Scientist: A glycine sits midway along a strand at this site, with no side chain to shield its backbone. The target is a RidA family protein from Verrucomicrobiales, and the binder is a 63-residue minibinder.

Target: MTTPKQDCERLMDEMLPLAKQMLVTHGEFYPYGGMMRTDGSIIHIGAQESGNEHPASSALVEMLRGHFHEQATTHAIIASCLIFDVLIARPGGNTKTDAIQVNLDHRADYSVEVVFPYRLEGEKVVLDVPFAQAGTAQVFTKPSA

Starting binder: EEEEDDEEEEQEVYIVEPLETIPVLDKNGKKFFIFYFRPRKRRLRLTKRQRRRLFRLPLVRPR

Predicted complex (target, then binder):
């Protein structure tokens, strides 16, 4: 038996390598994610706006989150992950820095955002020490509860 | 510096192929596609140009 944290960490570990590769090859990536099914298997998921090669990242995130919510309500998944590129200001920092944000939600009342500041050095991405913050719990919705 | 784009290098790369595509609409009626996929790690000999062309999904700006 796995804990919600163990499930979410495994899901996150499956998502990160592609994000890192796209940063190396393209310097950026559009939001995507993954779902962990009830049997523990993982599938990646993306979104694309028809006829628009430059969709707003917020629109892609909203479409993905909506799809995760639908899958959660049908009991098709136990966890979801959104992963996207952001600019952050760290506490004590004077400038914004690039980061990979990973939003993790589990059906067992676990919702967390993990943020990996990064820099590009030559042809590789270097991740700094991540930090975590409370998630918004928008995928496994508990109405009035 | 000079871009030697034709030089092939053996490298490990993720290949992305879509498995299922689901058309959806946002709240304003704009058309989107949700797509499922699995990245697979492969060892390939690629130029930098070929590497940039491996990933059509998720979408990255074309060059």
């Amino acid at each position: 038996m796995t804990t919600p944290k163990q499930d979410c960490e495994r899901l996150m570990d499956e998502m990160l390598p592609l994000a890192k590769q796209m940063l190396v090859t393209h310097g950026e990536f559009y939001p995507y994610g993954g779902m962990m099914r009830t049997d523990g298997s993982i599938i990646h998921i993306g979104a694309q706006e028809s006829g628009n090669e430059h969709p707003a990242s917020s629109a892609l995130v909203e479409m993905l989150r909506g799809h995760f919510h639908e899958q959660a309500t049908t009991h098709a998944i136990i966890a979801s992950c959104l992963i996207f590129d952001v600019l952050i200001a760290r506490p004590g920092g004077n400038t914004k820095t690039d980061a990979i944000q990973v939003n993790l939600d589990h059906r067992a009342d676990y919702s967390v955002e993990v943020v990996f500041p990064y820099r590009l050095e030559g042809e590789k991405v270097v991740l700094d020490v991540p930090f975590a913050q409370a998630g918004t719990a928008q995928v496994f919705t508990k109405p009035s509860a | 510096e000079e871009e030697e784009d034709d030089e092939e290098e053996e490298q490990e790369v993720y290949i992305v192929e879509p498995l299922e595509t689901i058309p959806v609409l946002d709240k304003n009626g704009k058309k989107f596609f949700i797509f499922y996929f699995r990245p697979r790690k492969r060892r390939l000999r690629l130029t930098k140009r070929q590497r940039r062309r491996l990933f059509r999904l998720p979408l990255v700006r074309p060059r």

How do they meet?

Colleague: The binder's second strand pairs with the target's backbone at His44, that glycine (Gly46), Gln48 and Ser50. All structures and outcomes here are computed predictions, with nothing measured in a lab.

Scientist: What happens with the binder mutations p.Phe35Thr and p.Lys41Leu?

Colleague: The variant ranks about level with the start, which remains the running best. On the pairing strand, Thr35 keeps the backbone hydrogen bond to the target's Gly46 but gives up the ring's contact with Gly46 and Ala47, suggesting that ring is dispensable. Position 41 has no steady contact either way.

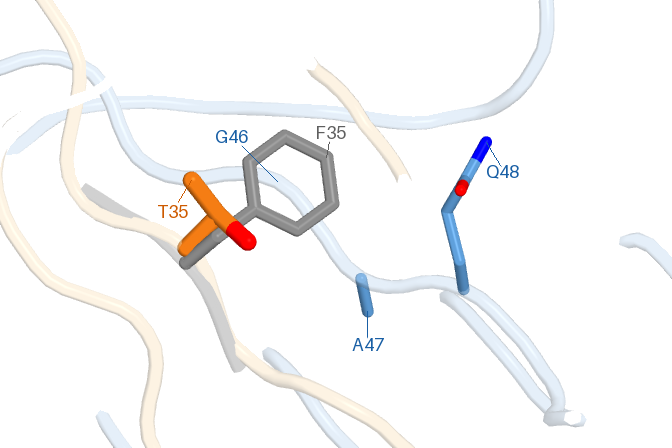
The p.Phe35Thr mutation near Gly46, Ala47 and Gln48, with the old side chain gray, the new one orange and target residues blue. Throughout, dashed lines are the polar contacts of just the one model drawn; the text counts only contacts that most of the models share.

Scientist: And p.Phe32His with p.Phe37Thr?

Colleague: Predicted affinity falls sharply. Phe32, on the same strand, nestles among the target's Gln48, Glu49, Ala59, Leu60 and Met63; the more polar histidine retains only Glu49 and Met63. Thr37 keeps its backbone bond but loses the ring's contacts with the target's Leu18, His44 and Ile45. Either loss could be responsible.

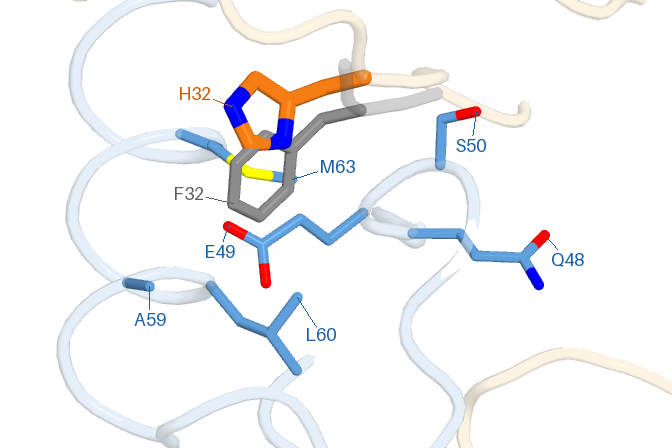
The p.Phe32His mutation near the target's Glu49, Ala59, Leu60 and Met63.

Scientist: What about p.Phe37Tyr, p.Pro39Val, p.Arg52Gln and p.Leu59Phe?

Colleague: The ranking is essentially unchanged, so the start stays. Tyr37 reproduces the phenylalanine's contacts, and Val39 meets the target's His44 as proline does. Position 52, in the second helix, remains marginal, while loop residue 59 trades the target's Glu53 for glancing contacts.

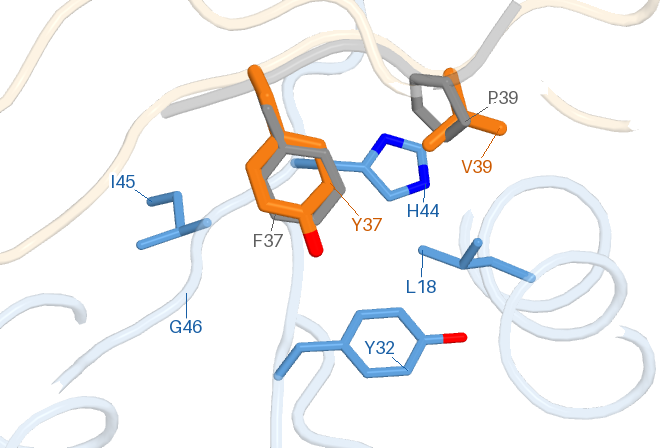
The p.Phe37Tyr and p.Pro39Val mutations near the target's Leu18, His44 and Ile45.

Scientist: How do p.Asp26Met, p.Phe33Ile, p.Tyr36Ile and p.Phe37Gln fare?

Colleague: They score far below the start. Met26, on the first strand, gains contact with the target's Met63, but the pairing strand sheds aromatic surface. Ile33 loses the target's Ser50, Ile36 loses Met35, Ile45 and a hydrogen bond to His67, and Gln37 loses Leu18.

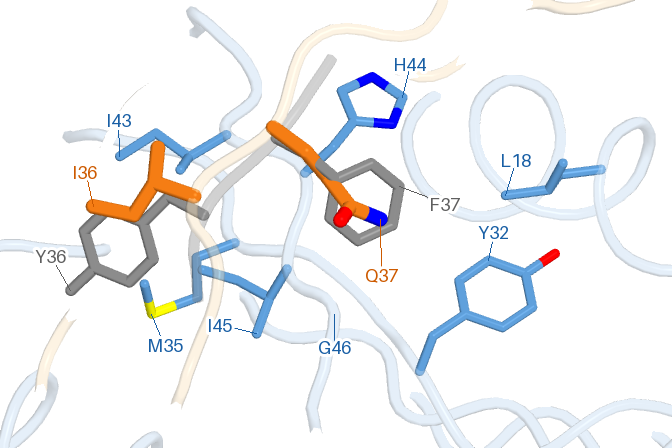
The p.Tyr36Ile and p.Phe37Gln mutations near the target's Leu18, Met35, Ile43 and Ile45.

Scientist: Take p.Tyr14Leu, p.Lys30Arg, p.Tyr36Arg and p.Phe37Tyr.

Colleague: The modelled interaction gets weaker. Arg36 loses most of the tyrosine's contacts and approaches the target's Arg37, where like charges may repel. Leu14, on the first strand, shifts its packing from the target's Gln21 to Leu18, keeping Pro17. Positions 30 and 37 keep their contacts.

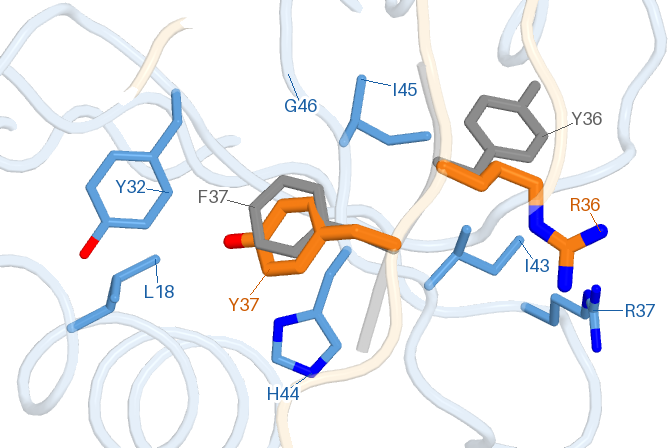
The p.Phe37Tyr and p.Tyr36Arg mutations near the target's Leu18, Arg37 and Ile43.

Scientist: And p.Lys48Met with p.Val60Pro?

Colleague: This variant ranks higher and becomes the running best. Met48, in the second helix, gives up a salt bridge to the target's Glu123, and Pro60, in the terminal loop, loses valine's contact with His26. The gains are indirect: binder Leu57 reaches the target's Met22, Ile34 reaches Ala47, and Leu59 forms a backbone hydrogen bond to Gln48. Proline's rigidity may reshape the loop, though neither mutation is tested alone.

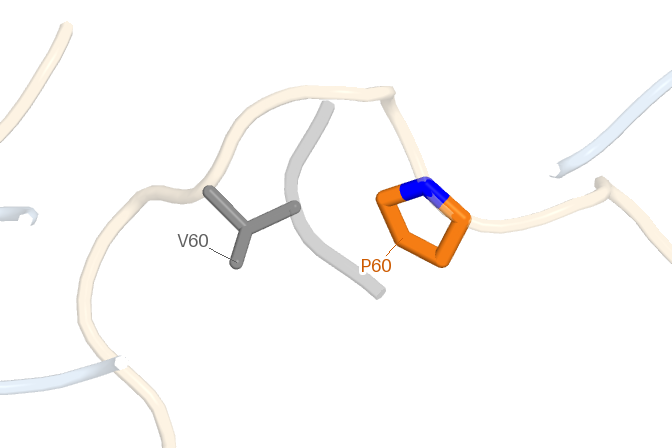
The p.Val60Pro mutation, with the old binder laid onto the new pose and no target residue close enough to draw.

Scientist: From there, what do p.Phe33Ser and p.Phe35Asn do?

Colleague: Predicted affinity falls. Both backbone bonds survive, and Asn35 adds a hydrogen bond to the target's Gln48, but the rings' packing against Gly46, Ala47 and Gln48 disappears. Since Thr35 is tolerated, losing Phe33 is the likelier cause.

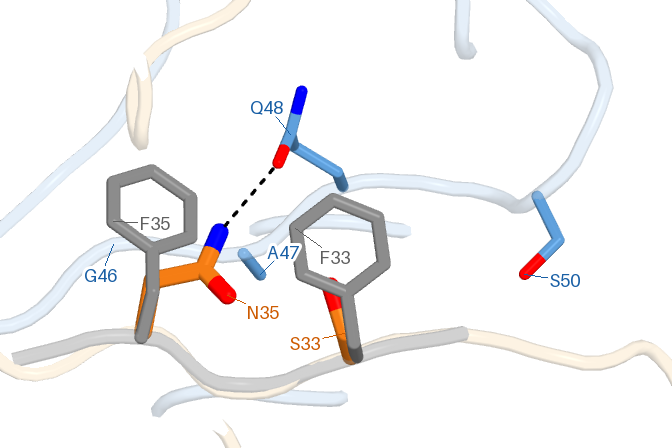
The p.Phe35Asn and p.Phe33Ser mutations near the target's Gly46, Ala47 and Gln48.

Scientist: What about p.Val24Tyr, p.Lys31Tyr, p.Pro39His and p.Arg56Tyr?

Colleague: That is expected to be a much weaker binder, despite new contacts. Tyr24, on the first strand, hydrogen-bonds to the target's His67 and Glu70, Tyr31 leans against Ser50, and His39 reaches Pro17, Leu18 and Gln21. However, loop residue 56 loses the target's His26, the pose shifts, and binder Tyr14 loses its backbone bond to Gln21. The added bulk may displace the binder.

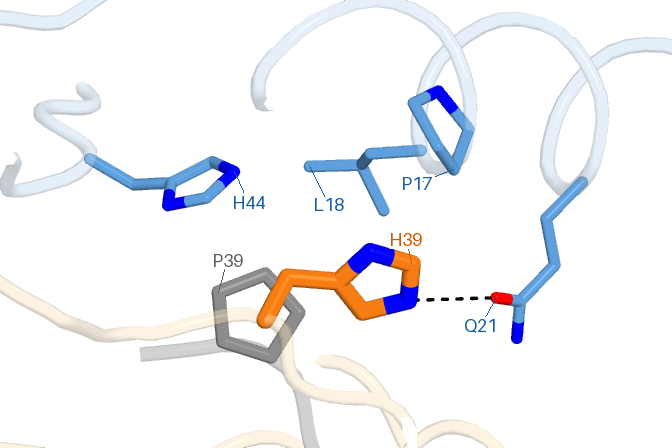
The p.Pro39His mutation near the target's Pro17, Leu18, Gln21 and His44.

Scientist: And p.Glu9Val, p.Phe35Lys, p.Tyr36Ala and p.Pro58Val?

Colleague: The variant scores above the running best and replaces it. Lys35 keeps the backbone bond to the target's Gly46 and hydrogen-bonds to Gln48. Ala36 abandons the tyrosine's broad contacts, loop residue 58 leaves the target's Tyr30 and Pro55, and Val9 has no steady partner. The pose shifts, bringing binder Lys31 and Phe33 against the target's Ser50. Removing bulk may let the strand settle differently, but no single mutation can take the credit.

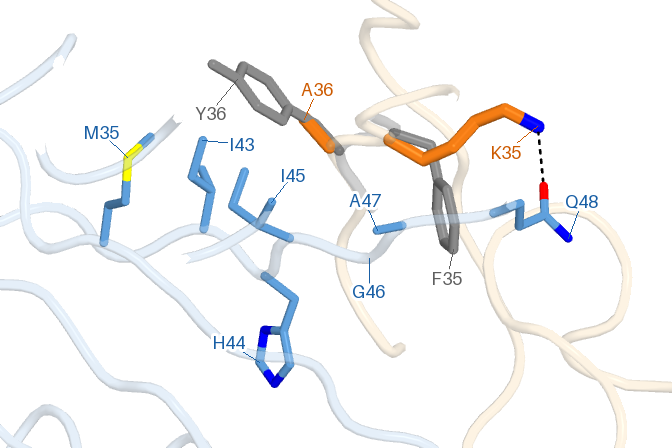
The p.Phe35Lys and p.Tyr36Ala mutations near the target's Ile43, Ile45, Gly46 and Gln48.

Scientist: On that background, how about p.Val13Ile, p.Lys31Gly, p.Arg38Asn and p.Pro62Ile?

Colleague: It ranks far lower. Gly31 keeps its backbone bond to the target's Ser50 but loses the side-chain contact, and glycine tends to loosen strands. Near the binder's end, Pro62 lies against the target's Met22, His26, Glu28 and Tyr30, whereas isoleucine misses Met22. Positions 13 and 38 have little contact to lose.

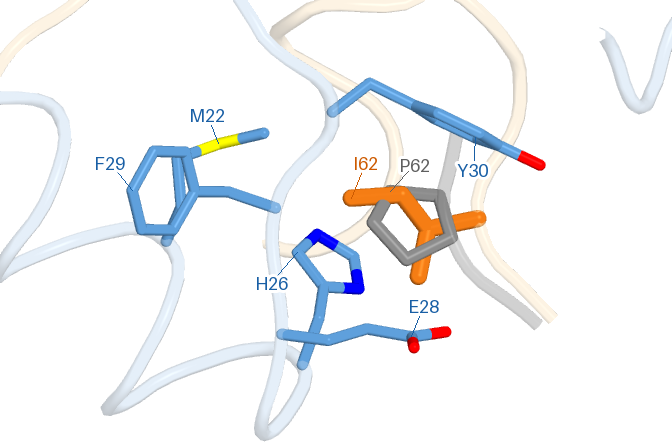
The p.Pro62Ile mutation near the target's Met22, His26, Glu28 and Tyr30.

Scientist: What comes of p.Phe32Tyr, p.Phe37Gln, p.Phe55Ala and p.Pro60Val?

Colleague: Predicted affinity drops steeply, and no reliable binding arrangement emerges, so the new contacts are unknown. In the running best, Phe37 and the second helix's Phe55 both cover the target's Leu18, Phe32 sits by Leu60 and Met63, and Pro60 now meets Tyr30, Gln48 and Pro55. Disturbing all these hydrophobic contacts together may be too much.

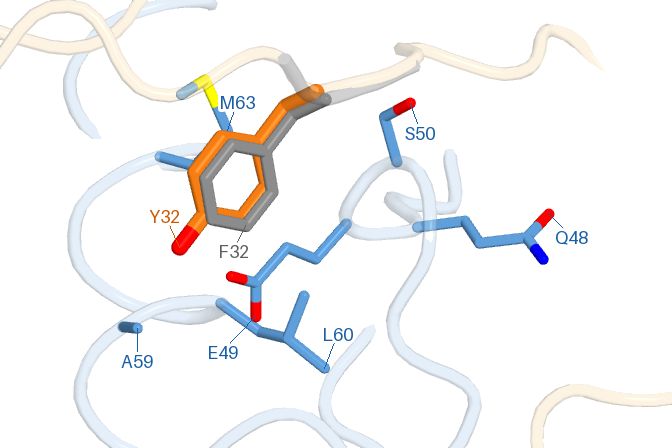
The p.Phe32Tyr mutation near the target's Ala59, Leu60 and Met63.

Scientist: And p.Leu19Ile, p.Phe32Ile, p.Arg38Glu and p.Arg56Phe?

Colleague: The modelled interaction gets much weaker. Ile32 reaches only the target's Met63, suggesting that hydrophobicity without the ring's shape is insufficient. Phe56 touches the target's His26 but loses the backbone bond to Gln48. Ile19, on the first strand, preserves contact with the target's Ile43, and Glu38 has no steady partner.

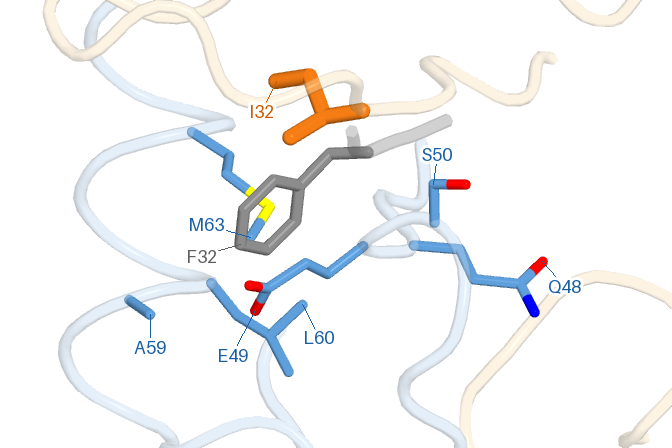
The p.Phe32Ile mutation near the target's Gln48, Leu60 and Met63.

Scientist: What about p.Phe55Val with p.Pro60Ile?

Colleague: The pair scores far below the running best. Val55 leaves the target's Leu18 for Met22, and Ile60 leaves Tyr30, Gln48 and Pro55 for His26. Binder Arg51 and Arg56 lose hydrogen bonds too, so the helix and loop seem to reseat less favorably.

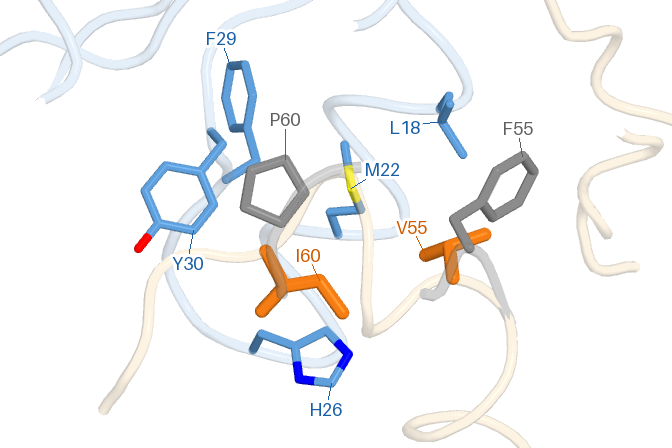
The p.Pro60Ile and p.Phe55Val mutations near the target's Leu18, Met22, His26 and Tyr30, with the old binder laid onto the new pose.

Scientist: And p.Arg51Glu with p.Leu57Phe?

Colleague: A much weaker binder is expected. Arg51, in the second helix, lies along the target's Thr25 and hydrogen-bonds to it, while the shorter, negative glutamate only brushes it. Position 57 just grazes the target's Gln48 either way, which makes position 51 the likelier cause.

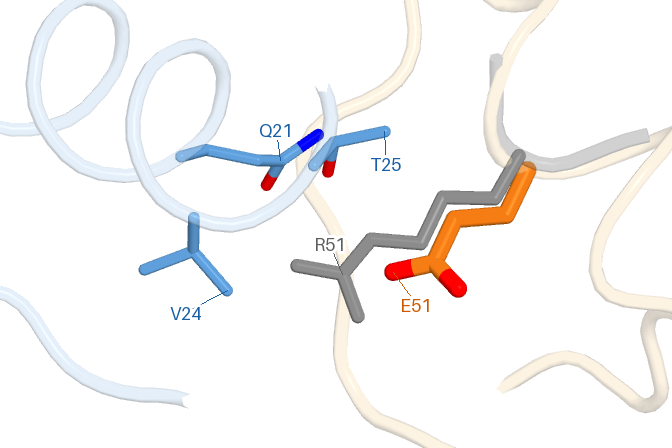
The p.Arg51Glu mutation near the target's Gln21, Val24 and Thr25.

Scientist: How do p.Asp26Glu and p.Phe37Tyr do?

Colleague: They rank far lower. Tyr37 again keeps the ring's contacts, and position 26 loses only a faint touch on the target's Met63, so local contacts don't explain the drop. Elsewhere, binder Lys30 loses its salt bridge to the target's Glu49, and Phe32 loses Gln48.

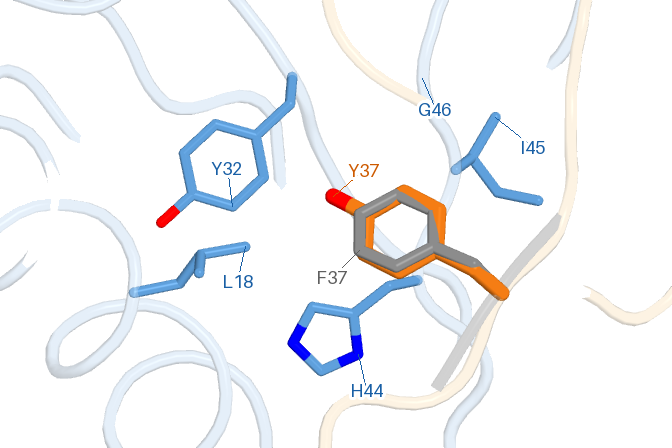
The p.Phe37Tyr mutation near the target's Leu18, His44 and Ile45.

Scientist: What about p.Phe33Leu and p.Arg52Asn?

Colleague: Predicted affinity falls a long way. Leu33 keeps the backbone bond to the target's Gln48 but misses Ser50. In this pose Arg52 lies against the target's Thr25 and His26 and hydrogen-bonds to Thr25's backbone; asparagine retains only His26. Both replacements may lack the reach.

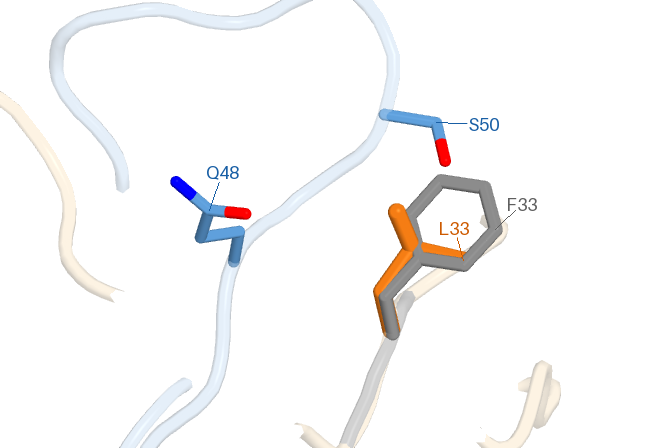
The p.Phe33Leu mutation near the target's Gln48 and Ser50.

Scientist: And p.Lys30Asp, p.Lys35Arg, p.Ala36Arg and p.Arg52Asp?

Colleague: The modelled interaction weakens greatly. Asp30 turns the salt bridge with the target's Glu49 into a meeting of like charges. Arg36 gains the target's Ile45 and Gln71 but again approaches its Arg37. Asp52 loses the hydrogen bond to the target's Thr25, while Arg35 preserves lysine's bonds. Charge mismatch is a plausible cause.

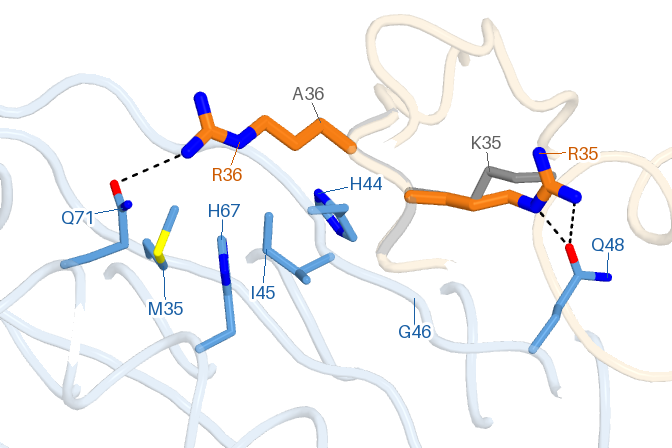
The p.Lys35Arg and p.Ala36Arg mutations near the target's Ile45, Gly46, Gln48 and Gln71.

Scientist: Which design comes out best overall?

Colleague: The one carrying p.Glu9Val, p.Phe35Lys, p.Tyr36Ala, p.Lys48Met, p.Pro58Val and p.Val60Pro. It ranks far above the start, with a confidently predicted interface.

Final binder: EEEEDDEEVEQEVYIVEPLETIPVLDKNGKKFFIKAFRPRKRRLRLTMRQRRRLFRLVLPRPR

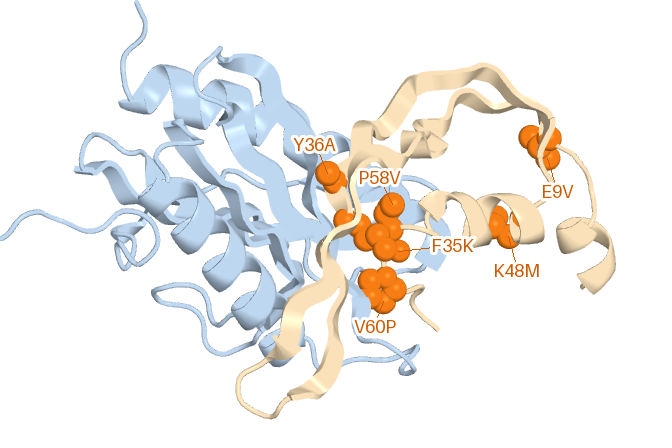
The final complex, with the target pale blue, the binder pale orange and side chains that differ from the start as orange spheres.

Scientist: So what does this target want from a binder?

Colleague: With the caveat that mutations always come in groups, the predictions favor a strand paired through binder positions 31, 33, 35 and 37 with the target's Ser50, Gln48, Gly46 and His44. They favor phenylalanine at 32 beside the target's Leu60 and Met63, at 33 over Ser50, and at 37 and 55 against Leu18. Position 35 needs no ring, and alanine suffices at 36.

Around that strand, they favor binder Lys30 opposite the target's Glu49, Arg51 and Arg52 reaching Thr25, and Pro60 and Pro62 against Tyr30. They disfavor shrinking the four phenylalanines, adding bulk at several interface positions at once, and placing an acid near the target's Glu49 or an arginine near its Arg37.